# A minibinder for a Nudix hydrolase domain-containing protein

The target is a Nudix hydrolase domain-containing protein.

Target sequence: MPRRRLASRVLVISASHRLLLFKIHYNSGALAGRSYWATPGGKLRCDESFEAAAVRELREETGIEVKSVGHCVVRKEFSWQIPDGEQVIAVEQYYVVHVRDEQCSAKGWSDREREAVCEMRWWSERELAACREEIFPNDLLILFTQADKKCDHH

Starting binder: MLVWYEATFYEVDPDSGRPTPLERIWLSADGGSEAVDREMYAIARRIHRAKYNDPNVRFELRKLDEADQ

Predicted structure:
Amino acid sequence: MPRRRLASRVLVISASHRLLLFKIHYNSGALAGRSYWATPGGKLRCDESFEAAAVRELREETGIEVKSVGHCVVRKEFSWQIPDGEQVIAVEQYYVVHVRDEQCSAKGWSDREREAVCEMRWWSERELAACREEIFPNDLLILFTQADKKCDHH
Amino acid sequence: MLVWYEATFYEVDPDSGRPTPLERIWLSADGGSEAVDREMYAIARRIHRAKYNDPNVRFELRKLDEADQ
């Protein structure tokens, strides 16, 4: 029975209605040669809540500091092969964070992130819809559209 | 009040009719009106089309606030 791998992901949406993604490329391991765009986020630490992991990963990966991320907006469970080759059941919880500007910092990146992350980029819905590169999750445009819509009228 | 909807995506074997689970996605919404029910179903349908686009893949949507009672 595959082990469950718990992770938090954050839809970071700017006042300009753009979503922050990282381009990831693996040079080695089971995913060697793969490139894709992904949301900020990562695996929970021991005894860490999904919310705490979302806050921590956001700060480490982007330099964006928030006191909380609010409630989970989407949860997913699916089979996945992680970079070390193990088959797991991925359990991911998504949060939405709205920011006023698009300033980010890579200063908090781990050695693994510095090896794998090629780019940070803010994407409009139009750009994301036209993208021919691999995006993970592959329903991200729908999640983004829904999260950005909830912000507009309040 | 936060209401959860569970979308289960599965593949149906065209020969045997046997379903195989692919993914489960839980979507949250504020409130539980019929209009929200329809919106959540529409979101699940868009995910189905975007992610699979395969006549052998189906989904079911279940509202969970009743299960929380």

Every structure and every effect on binding described here is computed, not measured.

## The binder's second strand

Round 1 tries Arg24Trp + Ile25Leu + Glu39Lys, and the result is far inferior by the score. In the starting design, our reference, binder Arg24 makes a backbone hydrogen bond and a salt bridge with target Glu77. Ile25 rests against target Lys76, and Glu39 hydrogen-bonds to target Gln146. The variant cannot be placed reliably, so the lost salt bridge is only one possible cause.

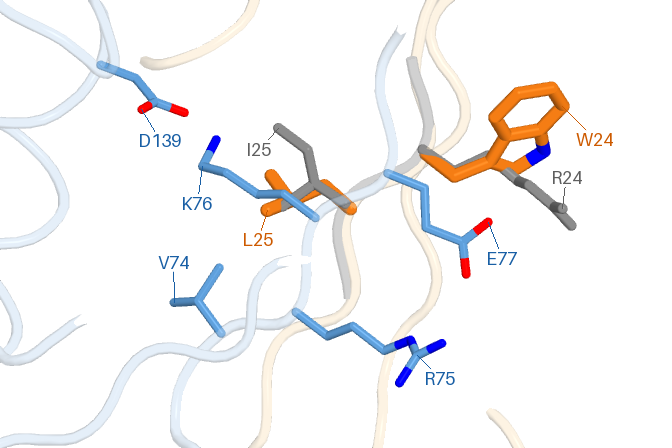
Arg24Trp and Ile25Leu near target Lys76 and Glu77, with old side chains gray, new ones orange and target residues blue. In every panel, a dashed line is a polar contact in that particular model; only those that persist from model to model count as bonds in the text.

Round 2, Ser28Ala + Leu61Val + Lys63Arg, is level with the reference. Alanine gives up the serine's hydrogen bonds to the backbone of target Cys72 and Val73, but keeps the packing and backbone pairing with Val73. The hydroxyl therefore looks dispensable. Binder positions 61 and 63 lie outside the interface.

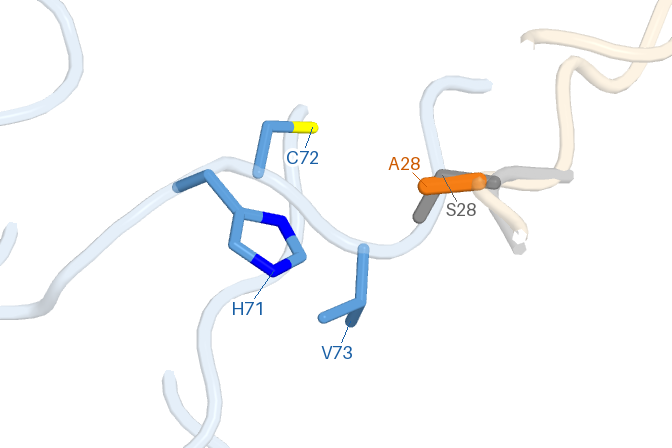
Ser28Ala beside target Cys72 and Val73.

In round 3, Leu2Ile + Ser28Ala + Asp30Pro gives a much poorer predicted binder. Ile2 still meets target His71 and Pro30 only grazes target Lys150, but binder Trp4 loses target Val73. Since Ala28 was tolerated before, suspicion falls on the other two. Proline, with its constrained backbone, may distort the strand.

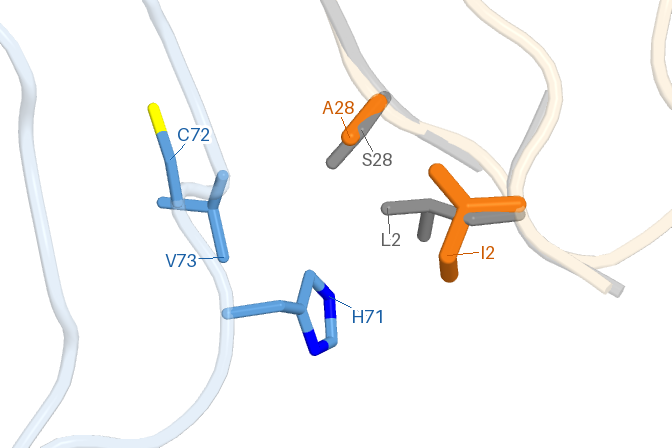
Leu2Ile and Ser28Ala with target His71, Cys72 and Val73.

Round 4 brings Arg24Tyr + Ile25Glu + Ile47Asp, which is far inferior by the score. No dependable pose emerges. Binder Ile47 had lain against target Asp139 and Ile142, so an aspartate there would plausibly repel the first and offer little nonpolar surface to the second. Arg24's charge is also gone.

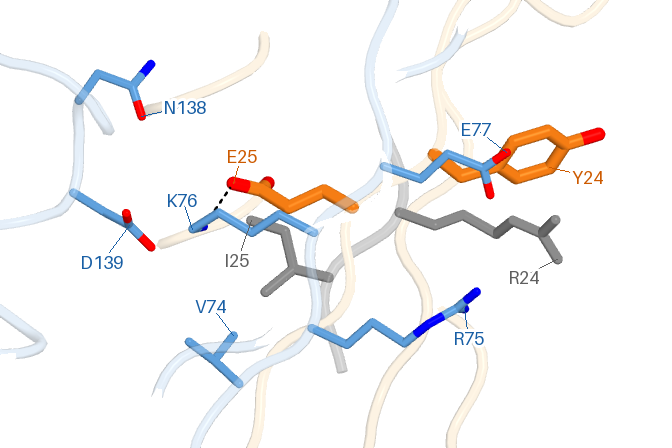
Arg24Tyr and Ile25Glu near target Lys76 and Glu77.

Round 5, Trp26Asp + Ser28Ala + Lys51Asn, yields a much better predicted binder and becomes the reference. Trp26 had lain across target Arg75 and Glu77. Asp26 keeps the backbone bond to Arg75 and adds a salt bridge to it. Lys51 had a salt bridge to target Asp139 but sat near the like charge of target Lys76, whereas neutral Asn51 hydrogen-bonds to Asp139, including its backbone. Binder Trp4 also gains target Val74 and Arg75.

Ala28 made little difference earlier, so better charge matching at 26, 51 or both is the likely explanation.

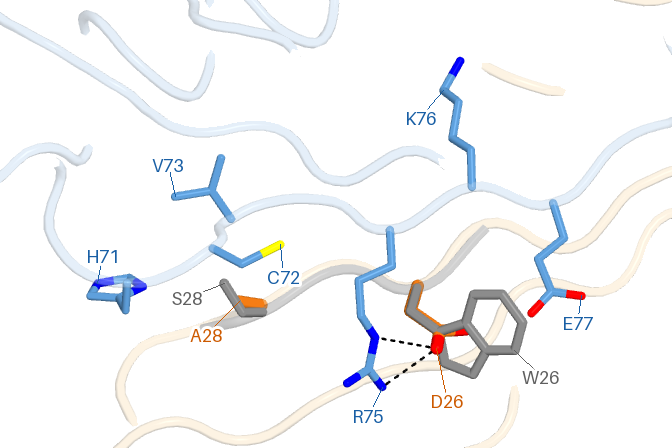
Trp26Asp and Ser28Ala along target Val73, Arg75 and Glu77.

## The helix and the strand beside it

With Leu2Phe + Ile43Met + Ile47Val, round 6 is inferior by the score. Phe2 retains target His71, Val47 retains target Asp139 and Ile142, and Met43 reaches target Ile142 as well as Gln146. These contacts do not explain the decline.

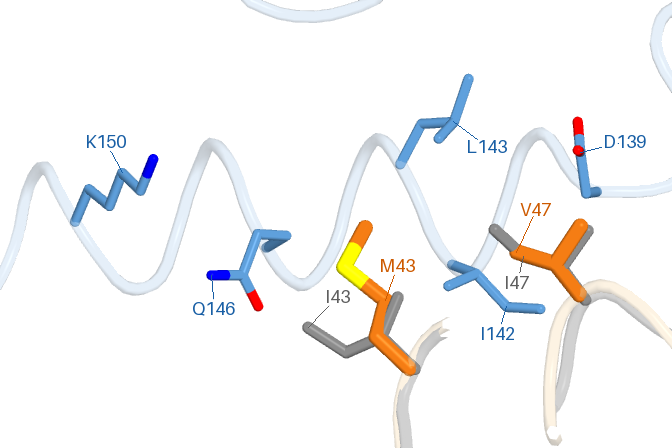
Ile43Met and Ile47Val facing target Asp139, Ile142 and Gln146.

Round 7 combines Glu23Leu + Asp26Leu + Ala50His + Gln69Asp into a far poorer predicted binder. Leu23 adds target Lys76 to its contact with Phe78, and His50 reaches beyond target Asp139 to Asn138 and Ile142. Leu26, however, keeps only the backbone bond to target Arg75, and losing the salt bridge and packing there may outweigh those gains. Position 69 stays clear of the target.

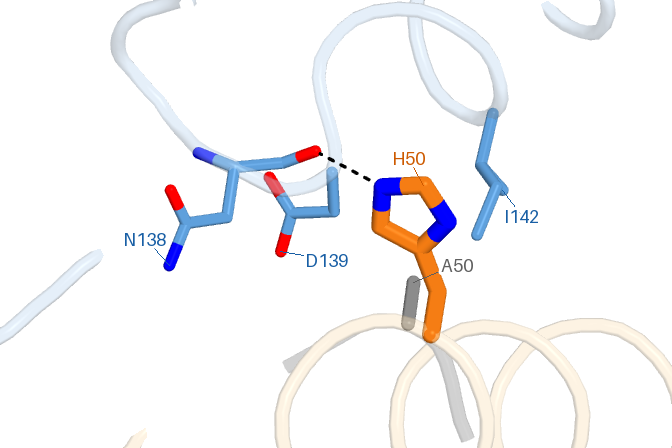
Ala50His near target Asn138, Asp139 and Ile142.

Glu39Pro + Arg46Lys + Ala50Gly + Asn51Gln, in round 8, is well below the reference by the score. Lys46 still touches target Ile142, but Gly50 loses target Asp139, and Gln51 trades the hydrogen bonds to Asp139 for a contact with target Asn138. Pro39 has no lasting contact. Proline and glycine also tend to destabilize helices, which may compound the damage.

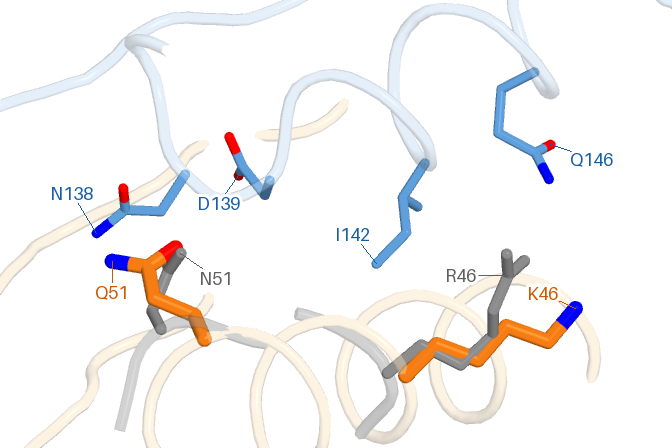
Arg46Lys and Asn51Gln near target Asn138, Asp139 and Ile142.

Round 9 introduces Glu23Met + Ile25Val + Tyr41Arg + Arg46Leu, a better predicted binder that takes over as the reference. The partners are unchanged: Met23 meets target Phe78, Val25 meets target Lys76, and Leu46 meets target Ile142, while Arg41 has none. Binder Asn51 even loses some contact with target Asp139, though one hydrogen bond remains. Placing nonpolar side chains against phenylalanine and isoleucine plausibly helps, but no substitution can be credited alone.

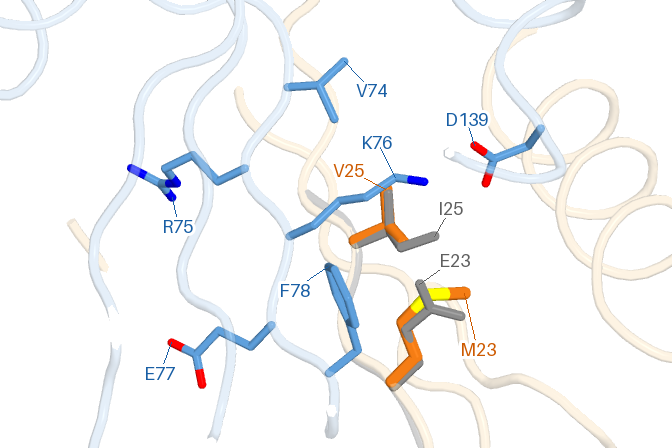
Glu23Met and Ile25Val beside target Lys76 and Phe78.

## Around target Arg75 and Asp139

Round 10 tests Asp26Glu + Glu39Leu + Leu46Ile, and predicted binding is much poorer. Glu26 preserves the salt bridge to target Arg75, yet the binder shifts. Ile46 meets target Asp139 instead of Ile142, Leu39 loses a faint contact with target Gln146, and binder Trp4 and Leu27 leave target Val74. The salt bridge alone is evidently not enough. Either the longer acid or the altered helix could be upsetting the fit.

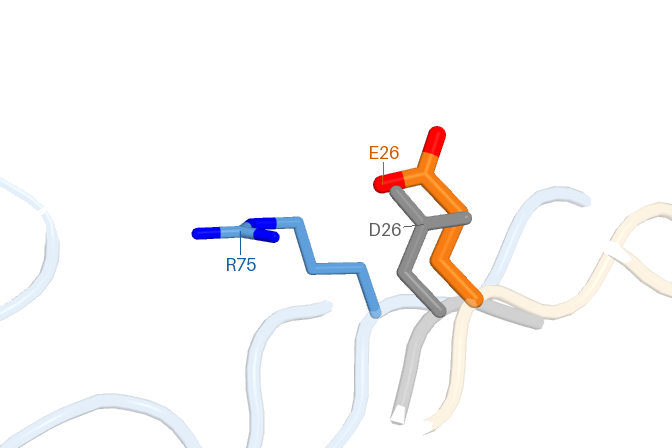
Asp26Glu opposite target Arg75.

In round 11, Arg24Lys + Asn53Ser + Gln69Ser leaves the score about where it was. Lys24 keeps the backbone bond to target Glu77 without arginine's packing, and binder Trp4 slips off target Val74, so neither lost contact seems essential. The two serines sit in loops without touching the target.

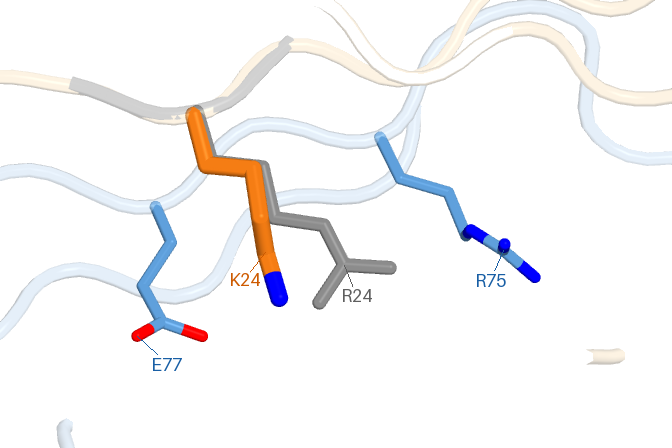
Arg24Lys near target Arg75 and Glu77.

Round 12, Pro19Arg + Val25Ile + Asp26Arg + Asn51Lys, is markedly inferior by the score. Arg26 still pairs with target Arg75 through the backbone, but replaces a salt bridge with a probably unfavorable like charge. Lys51 bonds to target Asn138 instead of Asp139. Ile25 adds a contact with target Val74, and Arg19 makes none.

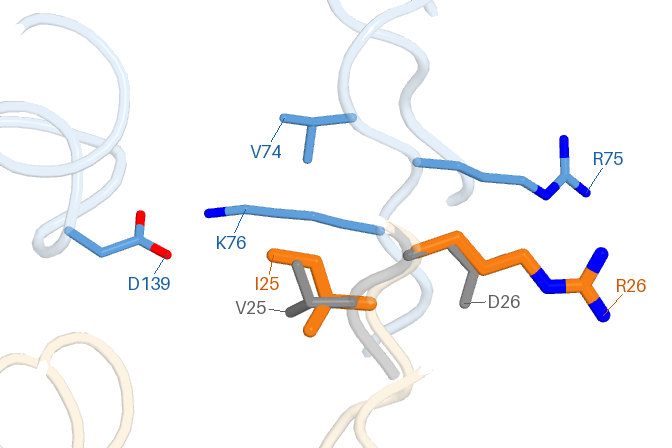
Val25Ile and Asp26Arg with target Val74, Arg75 and Lys76.

For round 13, Leu22Phe + Val25Gln + Ala50Gln produces a much poorer predicted binder. Phe22, like the leucine, only brushes the target, and Gln50 moves from target Asp139 to Ile142. Gln25 gains hydrogen bonds to target Lys76 and Asp139, while binder Asn51 loses its own to Asp139. The glutamine may be competing for that partner, or burying a polar group where a nonpolar one fits better.

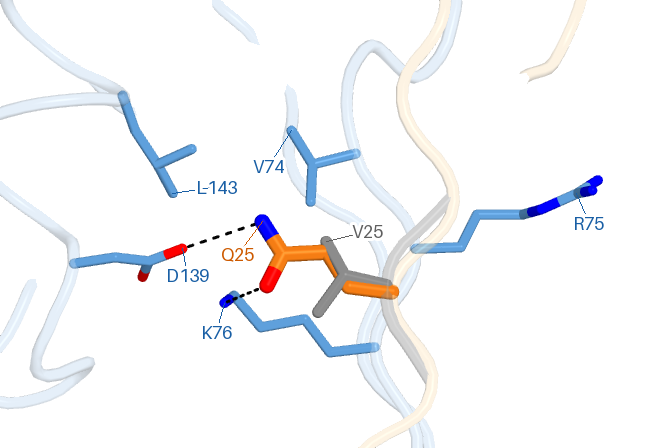
Val25Gln among target Val74, Lys76 and Asp139.

Round 14 makes Asp26Pro + Leu46Val + Ile47Val + Gln69Arg, which is far inferior by the score. The pose is too uncertain to read contacts from. Proline has neither a backbone NH nor a charge, so it could disrupt both strand pairing and the salt bridge at target Arg75. The valines also shorten the side chains that faced target Ile142 and Asp139.

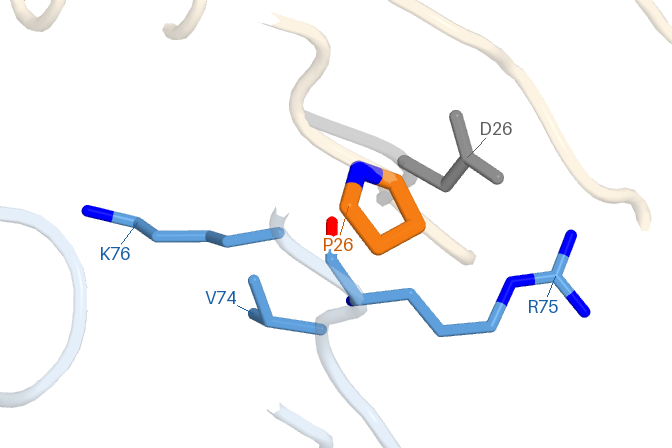
Asp26Pro laid onto the reference pose, beside target Val74, Arg75 and Lys76.

Asp26Trp + Leu46Arg + Asn51Lys, in round 15, makes a far poorer predicted binder. All three restore starting residues. Trp26 covers target Arg75 and Glu77 without a salt bridge, Arg46 stays on target Ile142, and Lys51 touches target Asn138 with no bond to Asp139. Binder Trp4 loses target Val74 and Arg75. This reversal supports the value of Asp26, Leu46 and Asn51 as a group.

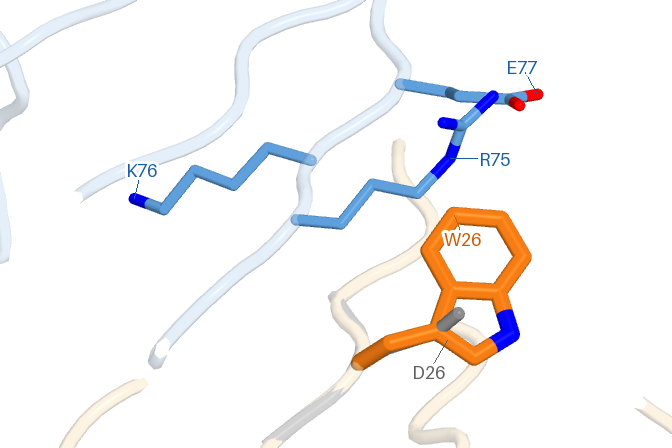
Asp26Trp beside target Arg75, Lys76 and Glu77.

## Along target His71 to Glu77

Round 16 tries Leu2Gln + Ala28Leu + Ala50Leu and roughly ties with the reference. Gln2 hydrogen-bonds to target His71 where leucine packed against it. Leu28 keeps both packing and backbone pairing with target Val73, and Leu50 adds target Ile142 to Asp139. These sites appear to have room for larger or different side chains, without an evident reward.

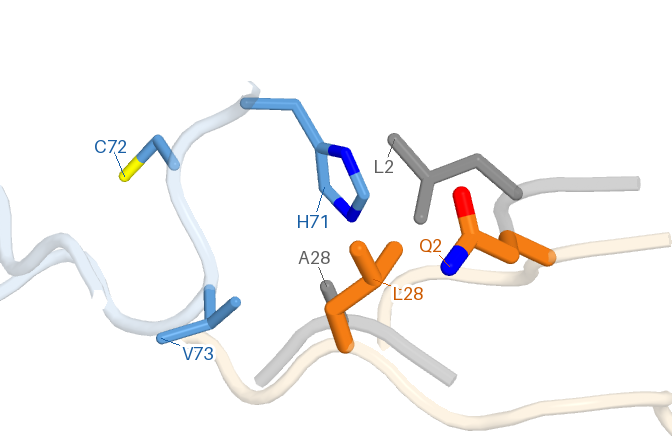
Leu2Gln and Ala28Leu near target His71, Cys72 and Val73.

In round 17, Arg24Lys + Glu34Pro + Ile43Val + Arg58Lys is neither superior nor inferior by the score. Lys24 again keeps just the backbone bond to target Glu77, and binder Trp4 again loses target Val74. The smaller Val43 still reaches target Gln146, while positions 34 and 58 are off the interface.

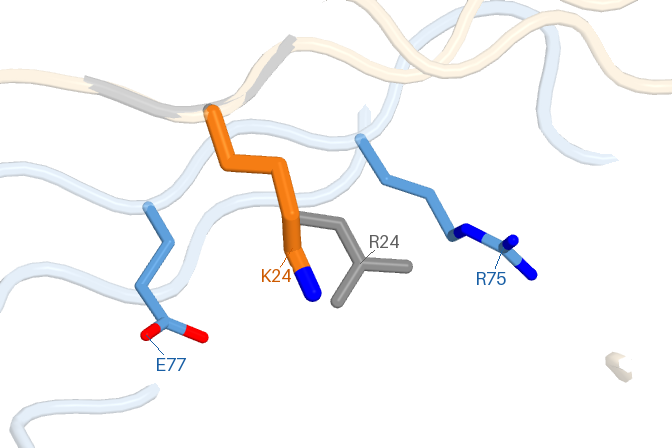
Arg24Lys alongside target Arg75 and Glu77.

## The whole interface

The best design is the reference from round 9. It carries Glu23Met + Ile25Val + Trp26Asp + Ser28Ala + Tyr41Arg + Arg46Leu + Lys51Asn and is a far better predicted binder than the start, with a confidently modelled interface.

Final binder: MLVWYEATFYEVDPDSGRPTPLMRVDLAADGGSEAVDREMRAIARLIHRANYNDPNVRFELRKLDEADQ

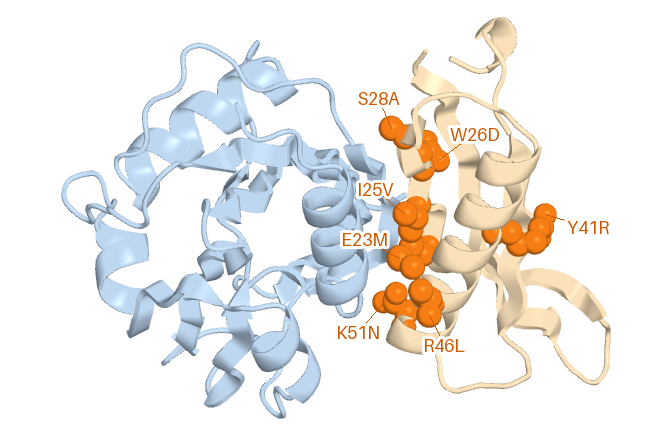
The final complex, with the target pale blue, the binder pale orange and side chains that differ from the start as orange spheres.

The predictions favor a binder that pairs a strand with the target's, through backbone bonds from positions 24, 26 and 28 to target Glu77, Arg75 and Val73. Aspartate is the preferred residue at 26, opposite Arg75. Every replacement fares much worse, even glutamate, although each comes with other substitutions. Arginine or lysine serves at 24, and alanine or leucine at 28.

Around that strand, the predictions favor nonpolar side chains: binder Met23 on target Phe78, Val25 on Lys76, Leu27 on Val74, and Trp4 across Cys72 to Arg75. On the binder's helix, they favor Leu46 against target Ile142, isoleucine or valine at 43 against Gln146, and Ile47 with alanine or leucine at 50 against Asp139. Short, neutral Asn51 supplies a hydrogen bond to that same aspartate.

The predictions argue against a positive charge at 26, longer side chains at 51, polar residues at 25 or 47, and proline in the pairing strand. Extra contacts are no guarantee of improvement, especially when they come at the expense of the interactions with target Arg75 and Asp139.